# Mutating a nanobody against a Burkholderiales Cds6 C-terminal domain-containing protein

Target sequence: MLLKLGYRVKPADSGPASQEVESTVKAWASAWAAKDVKAYLALYGKEFDPPGSQSRSAWEQERKLKITSKSKIEVRVDGLAVEVAGDKATAKFRQDYKAGALAVSSRKTLELIKRGDQWHIVKETVGG

Starting nanobody (VHH, 112 residues): EVQLVESGGGLVQAGGSLRLSCVASGITSRYLDLAWYRQPPGNERDWVATISEDITYYADSVKGRFTVSRDNAKNTLYLQMNSLEPEDTATYYCWDDFYYIWGQGTLVTVSS

Co-folded model of the target and the binder:
Amino acid sequence: MLLKLGYRVKPADSGPASQEVESTVKAWASAWAAKDVKAYLALYGKEFDPPGSQSRSAWEQERKLKITSKSKIEVRVDGLAVEVAGDKATAKFRQDYKAGALAVSSRKTLELIKRGDQWHIVKETVGG
Amino acid sequence: EVQLVESGGGLVQAGGSLRLSCVASGITSRYLDLAWYRQPPGNERDWVATISEDITYYADSVKGRFTVSRDNAKNTLYLQMNSLEPEDTATYYCWDDFYYIWGQGTLVTVSS
């Protein structure tokens, strides 16, 4: 938008921060599908608020067991939409998950914060 | 949509047994990964047991006393609780981490 007219229209979230968040979500899905529990959990920040009233340690223990127990995991992220506001971001997408006989499709929202040069997941919800 | 409804809670003496049920409705796929959690009064929810495909996992505090199982034809998850202790007193919740659905819970009270 031209400054000559006294206003500026902000562009959509297409800058480097949005691309960084997209890369983080793809790394998250890739770590999950590779059954790389260390890499998967490392993408969750210390501020992560597990769903419900779960303790962080209960959430981590159960996630680790479910990931390691599967012989093969497939995770696809479709329709990824990212919004960035300063050091905070929201990623919304359709998640397709397959493991054994289980196949589930859902809408996922990840809320992230940037610390240093890295984005970390701080909330994970389904629906919406 | 997916709904989970727990039942089977109640008052039982220490050393006793209860079987909890979690009926799932609105399921669009078979063999959902389901878990039991419990929330003692004034505390966070603790993980109790998970069934993933046909493999079962238990928290250390309940191993050997609790058994999780399911009946796919009835879309029902069960928690058989034996040798109950007062420390097992809690509201028990069924959980589906793919749809992020909790049930409303069923209260288990174990008296000494």

The target is a Cds6 C-terminal domain-containing protein from Burkholderiales. Its binding site includes a loop from Pro51 to Ser55, a charged and mostly helical stretch carrying Glu62, Arg63, Lys66 and Lys70, and a strand surface with Tyr97, Leu102, Val104, Glu124 and Val126. The starting nanobody meets the loop largely with framework residues, the charged stretch with all three CDRs, and the strands with CDR3.

Numbering runs sequentially along each chain and follows no antibody scheme. All structures and binding effects here come from computation, not measurement.

## Y100T

Consider Y100T. Relative to the starting design, predicted affinity drops sharply. The binder's Tyr100, in CDR3, lies against target Pro51, Thr125 and Val126, and with threonine there the model finds no reliable binding arrangement. A short, branched side chain probably cannot span the loop and the strand as the ring does.

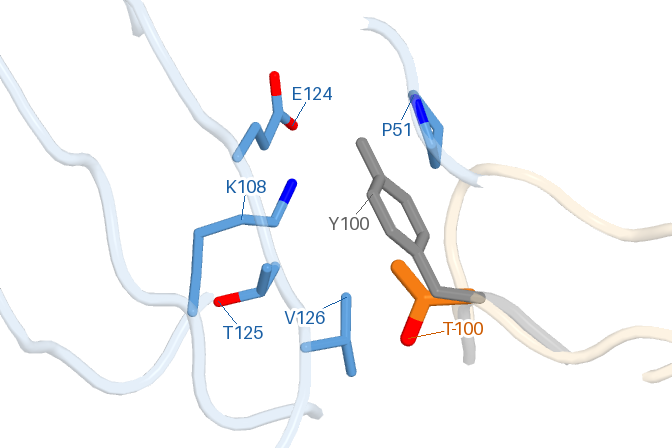
Y100T laid onto the earlier design's pose, with the old side chain gray, the new one orange, and target Pro51, Lys108, Glu124, Thr125 and Val126 blue. The close-ups each come from a single predicted structure, whose polar contacts are dashed; a bond that most other predictions lack is treated as absent in the text.

## A35K

The binder bearing A35K is predicted to engage the target less tightly than the starting design does. Binder Ala35, in CDR1, has no consistent target contact. Lysine reaches target Glu62 and forms a salt bridge, and binder Arg45 gains a backbone hydrogen bond with target Ser55. However, the new positive charge also sits near target Arg63 and Lys66, and that repulsion may outweigh the gains.

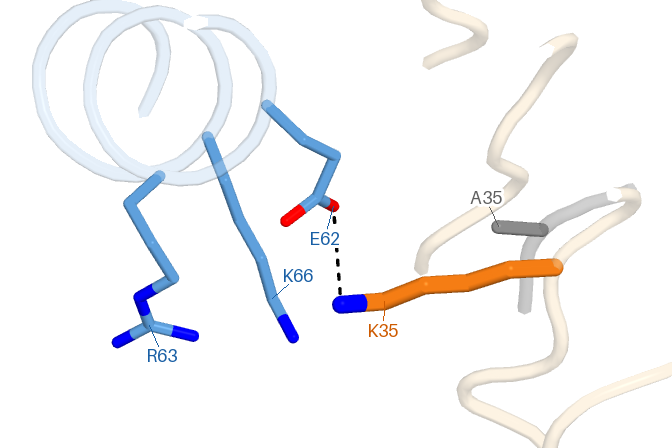
A35K with target Glu62, Arg63 and Lys66.

## Y100N

The model says Y100N greatly weakens the interface. The variant cannot be placed on the target with confidence. Asparagine can hydrogen-bond, but it lacks the broad ring that tyrosine offers to target Pro51 and Val126, which is the likely problem.

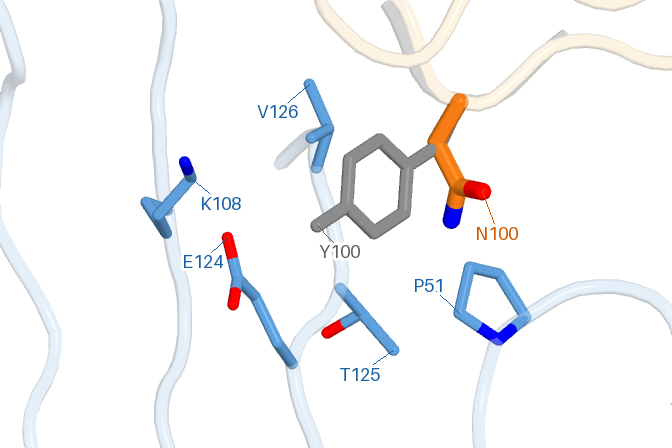
Y100N with target Pro51, Lys108, Glu124, Thr125 and Val126.

## Y99F

The predicted effect of Y99F on binding is about neutral. Binder Tyr99, in CDR3, rests on target Val104, and phenylalanine does the same, so the hydroxyl looks dispensable. Binder Arg45 adds contacts with target Gly52 and Ser55 without evident benefit, and the starting design stays.

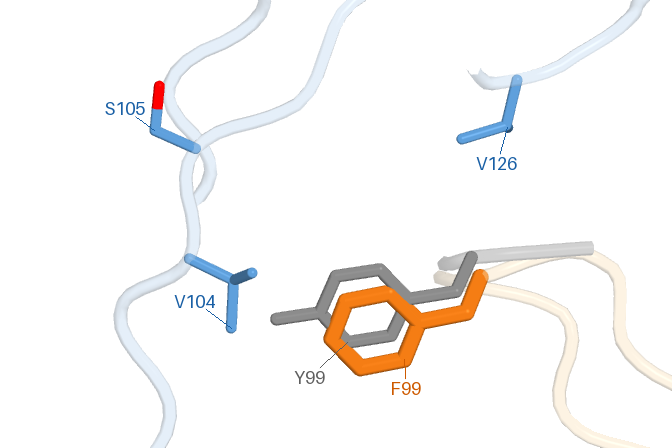
Y99F with target Val104, Ser105 and Val126.

## D33W and E53H

If D33W and E53H are tested together, the variant is expected to come out far behind the starting design. Binder Asp33, in CDR1, forms salt bridges with target Lys66 and Lys70, while binder Glu53, in CDR2, leans on that same Lys70. The variant has no dependable pose. Removing negative charge beside these lysines while adding bulk is a plausible cause, though this pair cannot tell us each mutation's share.

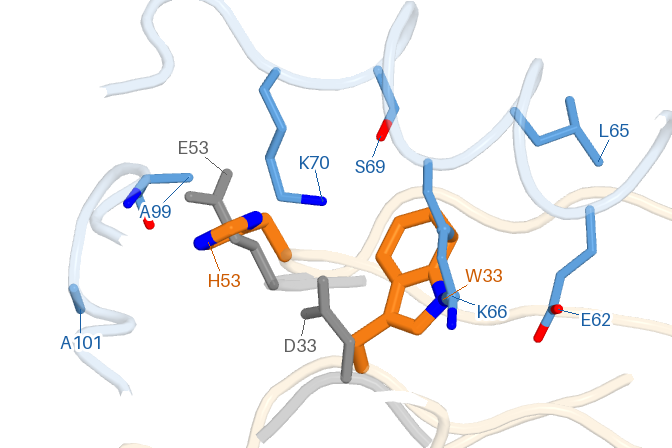
D33W and E53H with nearby target residues, including Glu62, Leu65, Lys66, Ser69 and Lys70.

## Y100K

Y100K severely weakens predicted binding relative to the starting design. No trustworthy complex emerges, so there are no new contacts to inspect. Lysine is long, but its flexible chain and charged tip seem a poor substitute for a flat ring against target Pro51 and Val126.

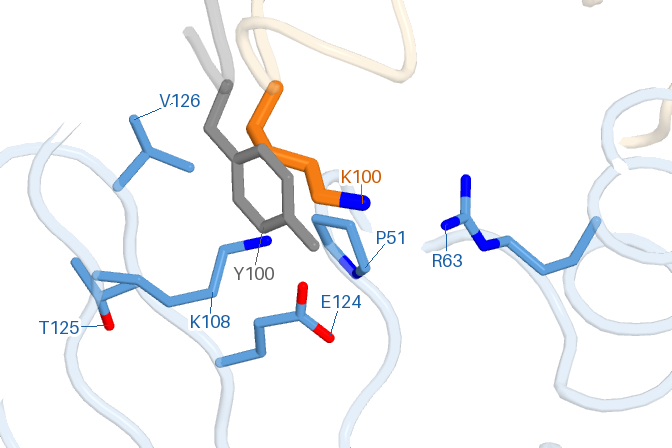
Y100K with target Pro51, Arg63, Lys108, Glu124, Thr125 and Val126.

## Y100R

Consider Y100R. Computed affinity falls far below that of the starting design. Arginine has a flat end group that can sometimes stand in for an aromatic ring, yet the model cannot settle on a pose. That group is charged and strongly hydrated, which may make it costly to bury against target Pro51 and Val126.

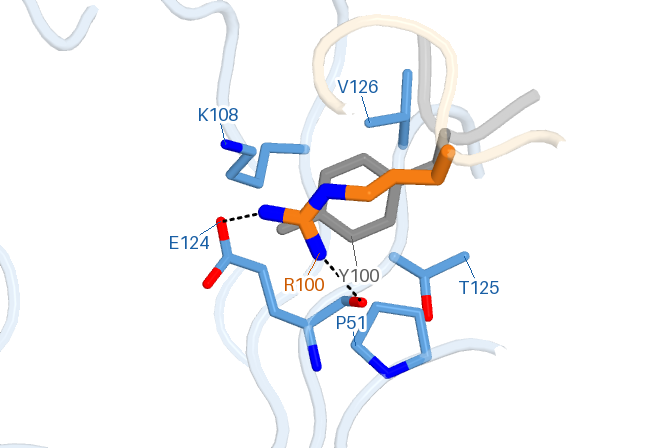
Y100R with target Pro51, Lys108, Glu124, Thr125 and Val126.

## Y99W

The binder bearing Y99W is predicted to engage the target about as tightly as the starting design does. The larger ring still sits on target Val104. Elsewhere, binder Tyr37 and Arg45 gain hydrogen bonds to target Glu62 and Gly52, while binder Asp33, Tyr57 and Tyr100 lose interactions with target Lys66, Ser69 and Thr125, respectively. The extra bulk appears only to reshuffle contacts, and the mutation is not kept.

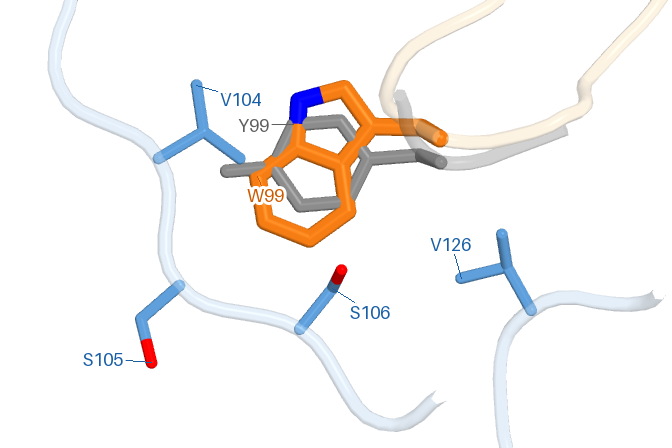
Y99W with target Val104, Ser105, Ser106 and Val126.

## D97S

The model says D97S strengthens the interface. Binder Asp97, in CDR3, forms salt bridges with target Arg63 and Lys66, but it also lies close to the negative target Glu62. Serine gives up the charge and hydrogen-bonds to target Lys66.

The neighbours adjust too. Target Glu62 gains a hydrogen bond from binder Trp95 and loses its contacts with binder Trp47 and Thr50. Binder Phe98 now touches target Lys66, and binder Arg45 pairs with the backbone of target Ser55, although binder Tyr57 loses its hydrogen bond to target Ser69.

My reading is that relieving the repulsion, together with this rearrangement, is worth more than the salt bridges. D97S is carried forward as the best design so far.

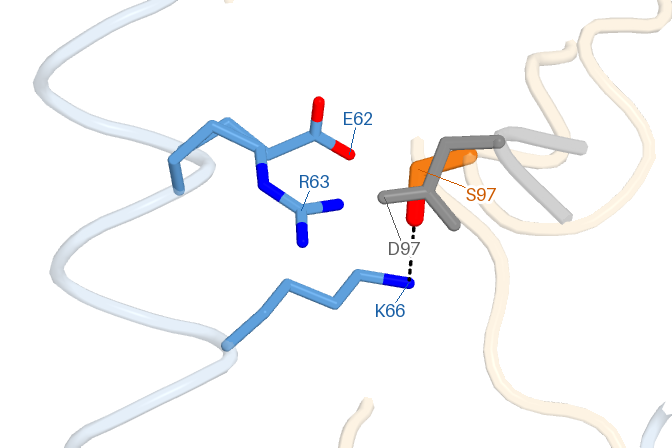
D97S with target Glu62, Arg63 and Lys66.

## Y100K, revisited

The predicted effect of Y100K on the D97S design is strongly negative. In this background, binder Tyr100 contacts target Pro51, Glu124, Thr125 and Val126, and hydrogen-bonds to that glutamate. You might expect lysine to pair with the acid, but the variant yields no reliable pose. The chance of a salt bridge apparently does not make up for the ring.

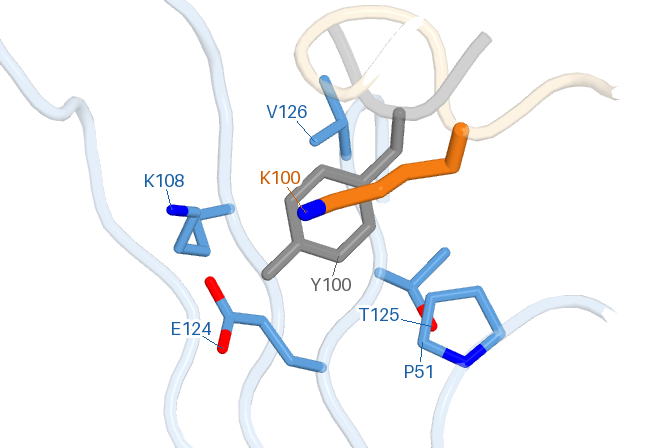
Y100K with target Pro51, Lys108, Glu124, Thr125 and Val126.

## D33A

If D33A is tested, it is expected to finish far behind the best design so far. The salt bridges from binder Asp33 to target Lys66 and Lys70 disappear, and alanine makes no lasting contact in their place. Binder Tyr31 also leaves target Ala101, and binder Trp95 loses its hydrogen bond to target Glu62. New packing of binder Trp47 against target Ala58 and Glu62 does not compensate.

Because alanine adds no bulk, this variant suggests that the carboxylate itself matters, which also fits the earlier pair containing D33W.

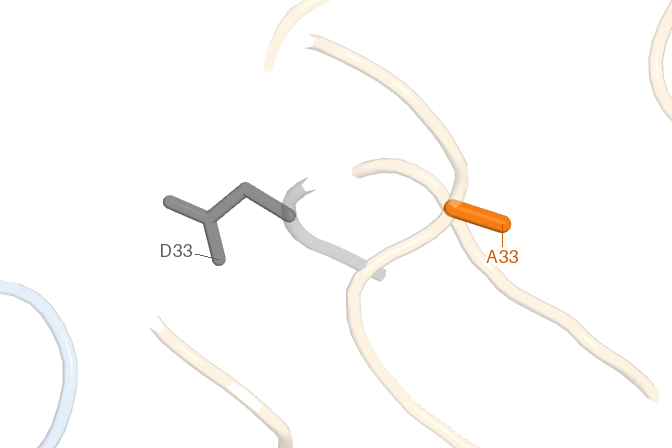
D33A with the old binder laid onto the new pose and no target residue near enough to draw.

## Y31M and W95N

Y31M and W95N together weaken predicted binding relative to the best design so far. Binder Tyr31, in CDR1, covers target Ala101 and Leu102. Binder Trp95, in CDR3, lies on target Pro51 and hydrogen-bonds to target Glu62. Neither replacement keeps a stable contact, and binder Phe98 and Tyr100 lose touch with target Lys66 and Thr125, respectively. Lost aromatic packing is a reasonable explanation, but the cost cannot be assigned to either position alone.

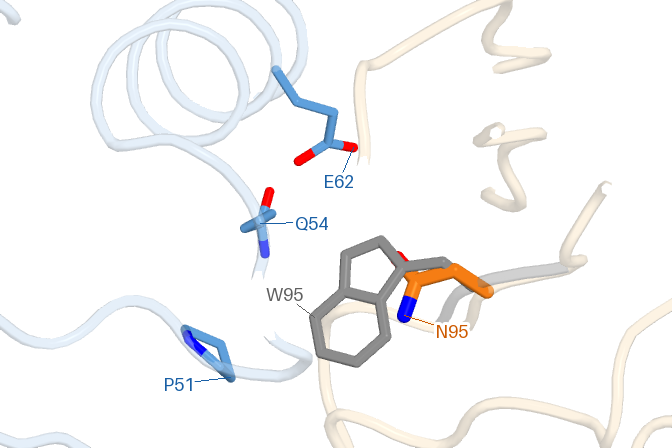
W95N with target Pro51, Gln54 and Glu62.

## Y100R, revisited

Consider Y100R on the D97S design. Predicted affinity is greatly lowered. As in the starting background, the binder has no convincing placement. Arginine could in principle pair with target Glu124, but it seems unable to reproduce tyrosine's combination of nonpolar packing and a hydrogen bond.

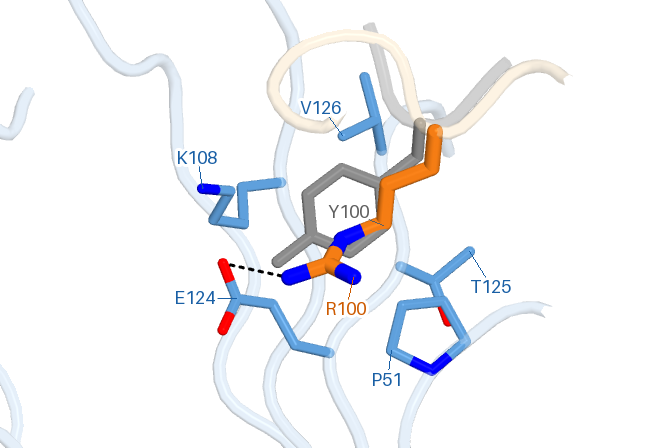
Y100R with target Pro51, Lys108, Glu124, Thr125 and Val126.

## L34D

The binder bearing L34D is modelled as engaging the target less tightly than the best design so far. Binder Leu34, in CDR1, has no persistent target contact, and aspartate only grazes target Lys66. The losses lie elsewhere: binder Glu44 leaves target Ser55, and binder Arg45 loses its backbone hydrogen bonds with target Ser53 and Ser55. Binder Trp102 does gain a hydrogen bond to the backbone of target Gly52.

This position usually points into a nanobody's core, so a charge there may disturb the scaffold that presents the interface.

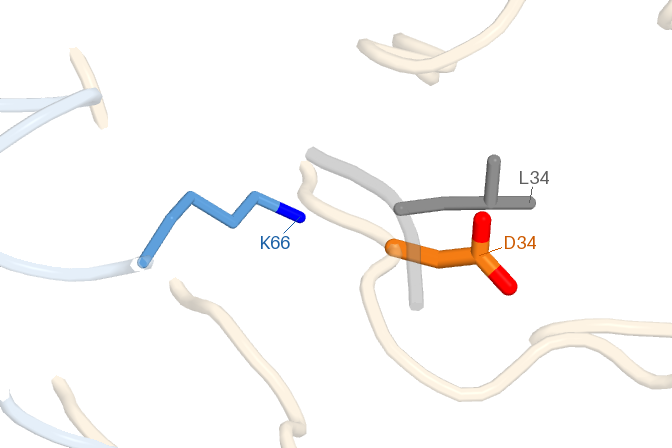
L34D with target Lys66.

## L32V and Y99H

The model says L32V with Y99H strengthens the interface. Binder Leu32, in CDR1, makes no regular contact, whereas valine settles against target Leu102. Histidine at binder position 99 keeps the contact with target Val104, and binder Asp46 gains a hydrogen bond to target Ser55.

The added hydrophobic contact suits this patch, but neither mutation is tried alone, so the credit belongs to the pair. Both join D97S in the best design so far.

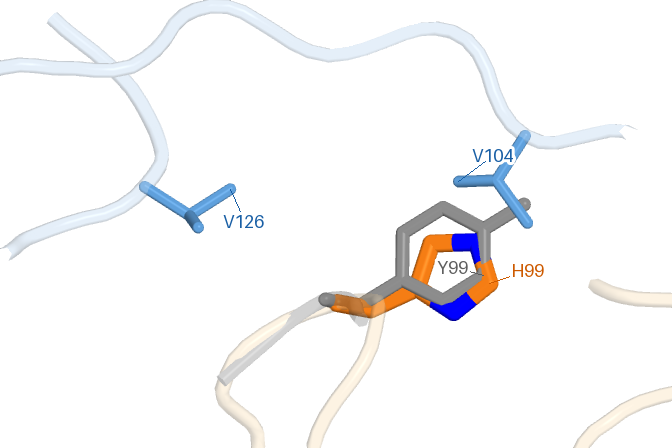
Y99H with target Val104 and Val126.

## F98H

The computed effect of F98H on binding is roughly neutral. Binder Phe98, in CDR3, nestles among target Lys66, Tyr97, Leu102 and Val104, and histidine reaches the same residues. Binder Trp47 gains packing on target Ala58 and Glu62, while binder Asp46, Trp95 and Trp102 lose interactions with target Ser55, Glu62 and Gln54, respectively. The spot seems to tolerate a more polar ring, but the mutation is not kept.

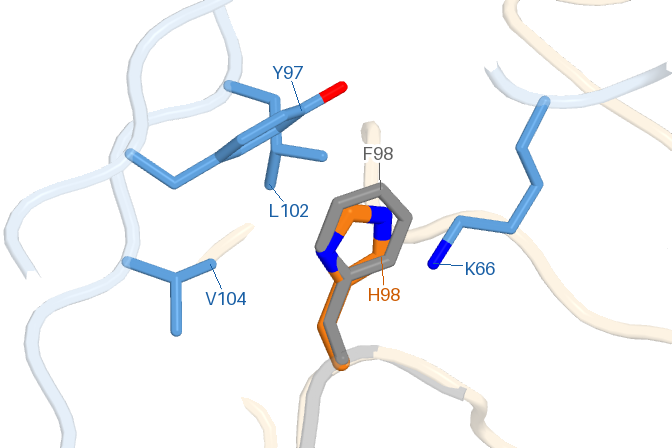
F98H with target Lys66, Tyr97, Leu102 and Val104.

## Y100V

If Y100V is tested, the prediction puts it far behind the best design so far. Here binder Tyr100 hydrogen-bonds to target Arg63 and Glu124 in addition to its packing, and valine leaves the model without a credible pose. Being hydrophobic is apparently not enough, perhaps because valine has neither the reach nor the polar tip.

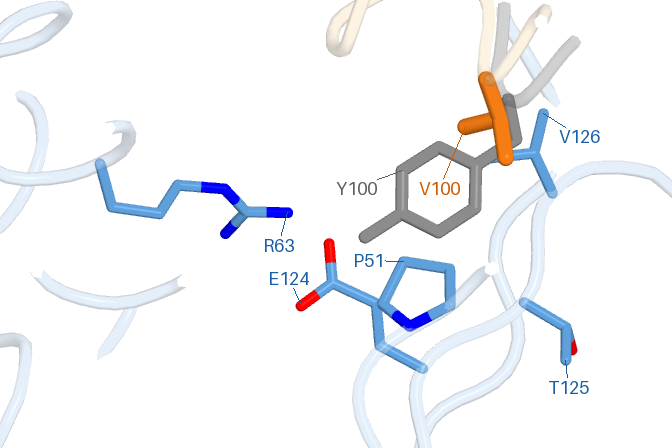
Y100V with target Pro51, Arg63, Glu124, Thr125 and Val126.

## F98D

F98D strengthens predicted binding relative to the best design so far. Aspartate gives up the ring's packing on target Lys66, Tyr97 and Val104, stays against target Leu102, and forms a salt bridge with that lysine. Binder Asp33 also regains its salt bridge to target Lys66, and binder Ser97 trades a backbone hydrogen bond to the lysine for packing against it. Binder Tyr100 loses its hydrogen bond to target Arg63.

Together with F98H, this suggests that the position does not need a strongly hydrophobic ring and gains more from charge pairing. Compare binder position 97, where removing an aspartate helps: the new acid reaches target Lys66 without a similar close approach to target Glu62. F98D is kept.

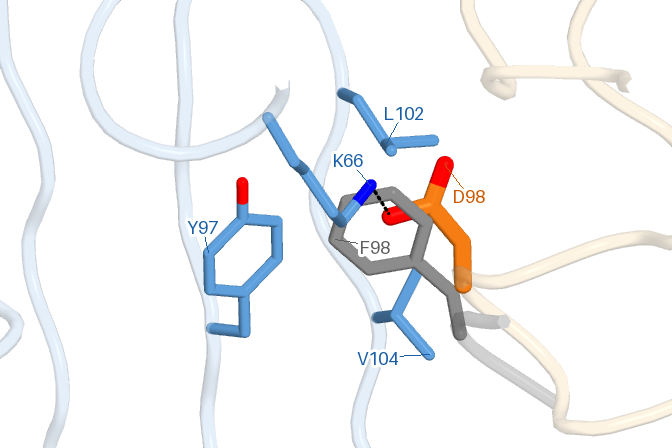
F98D with target Lys66, Tyr97, Leu102 and Val104.

## The final design

The best design overall carries L32V, D97S, F98D and Y99H. It is predicted to bind far better than the starting nanobody, and its interface is modelled with confidence.

Final sequence: EVQLVESGGGLVQAGGSLRLSCVASGITSRYVDLAWYRQPPGNERDWVATISEDITYYADSVKGRFTVSRDNAKNTLYLQMNSLEPEDTATYYCWDSDHYIWGQGTLVTVSS

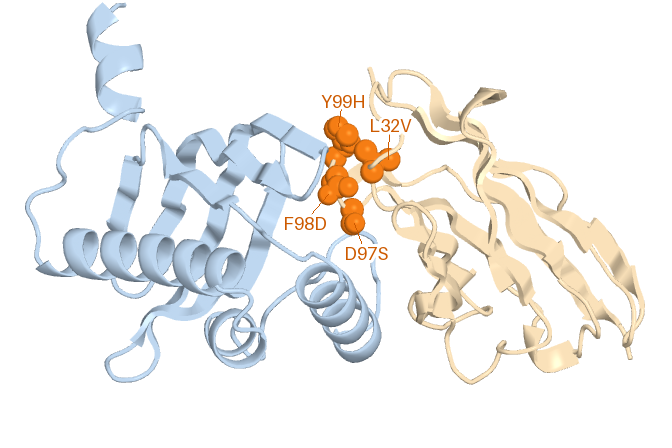
The whole final complex, with the target pale blue, the binder pale orange, and the side chains that differ from the start as orange spheres.

## What this target wants from a binder

The predictions most clearly favor keeping binder Tyr100 and Asp33. The tyrosine spans target Pro51 and Val126 and hydrogen-bonds to target Glu124. Threonine, asparagine, valine, lysine and arginine all fare far worse there, although other aromatics are untested. The aspartate supplies negative charge to target Lys66 and Lys70.

Around the target's helix, they favor precisely placed charge: a small, neutral hydrogen-bonding residue at binder position 97 and an acid at 98. Binder position 99 accepts several kinds of ring against target Val104, and histidine there is favored in combination with binder Val32 against target Leu102.

The predictions argue against lysine at binder position 35, near target Arg63 and Lys66, and against replacing binder Tyr31 and Trp95 together with nonaromatic residues. They also favor leucine over an acid at binder position 34, possibly because it helps keep the framework seated against the target's Pro51 to Ser55 loop.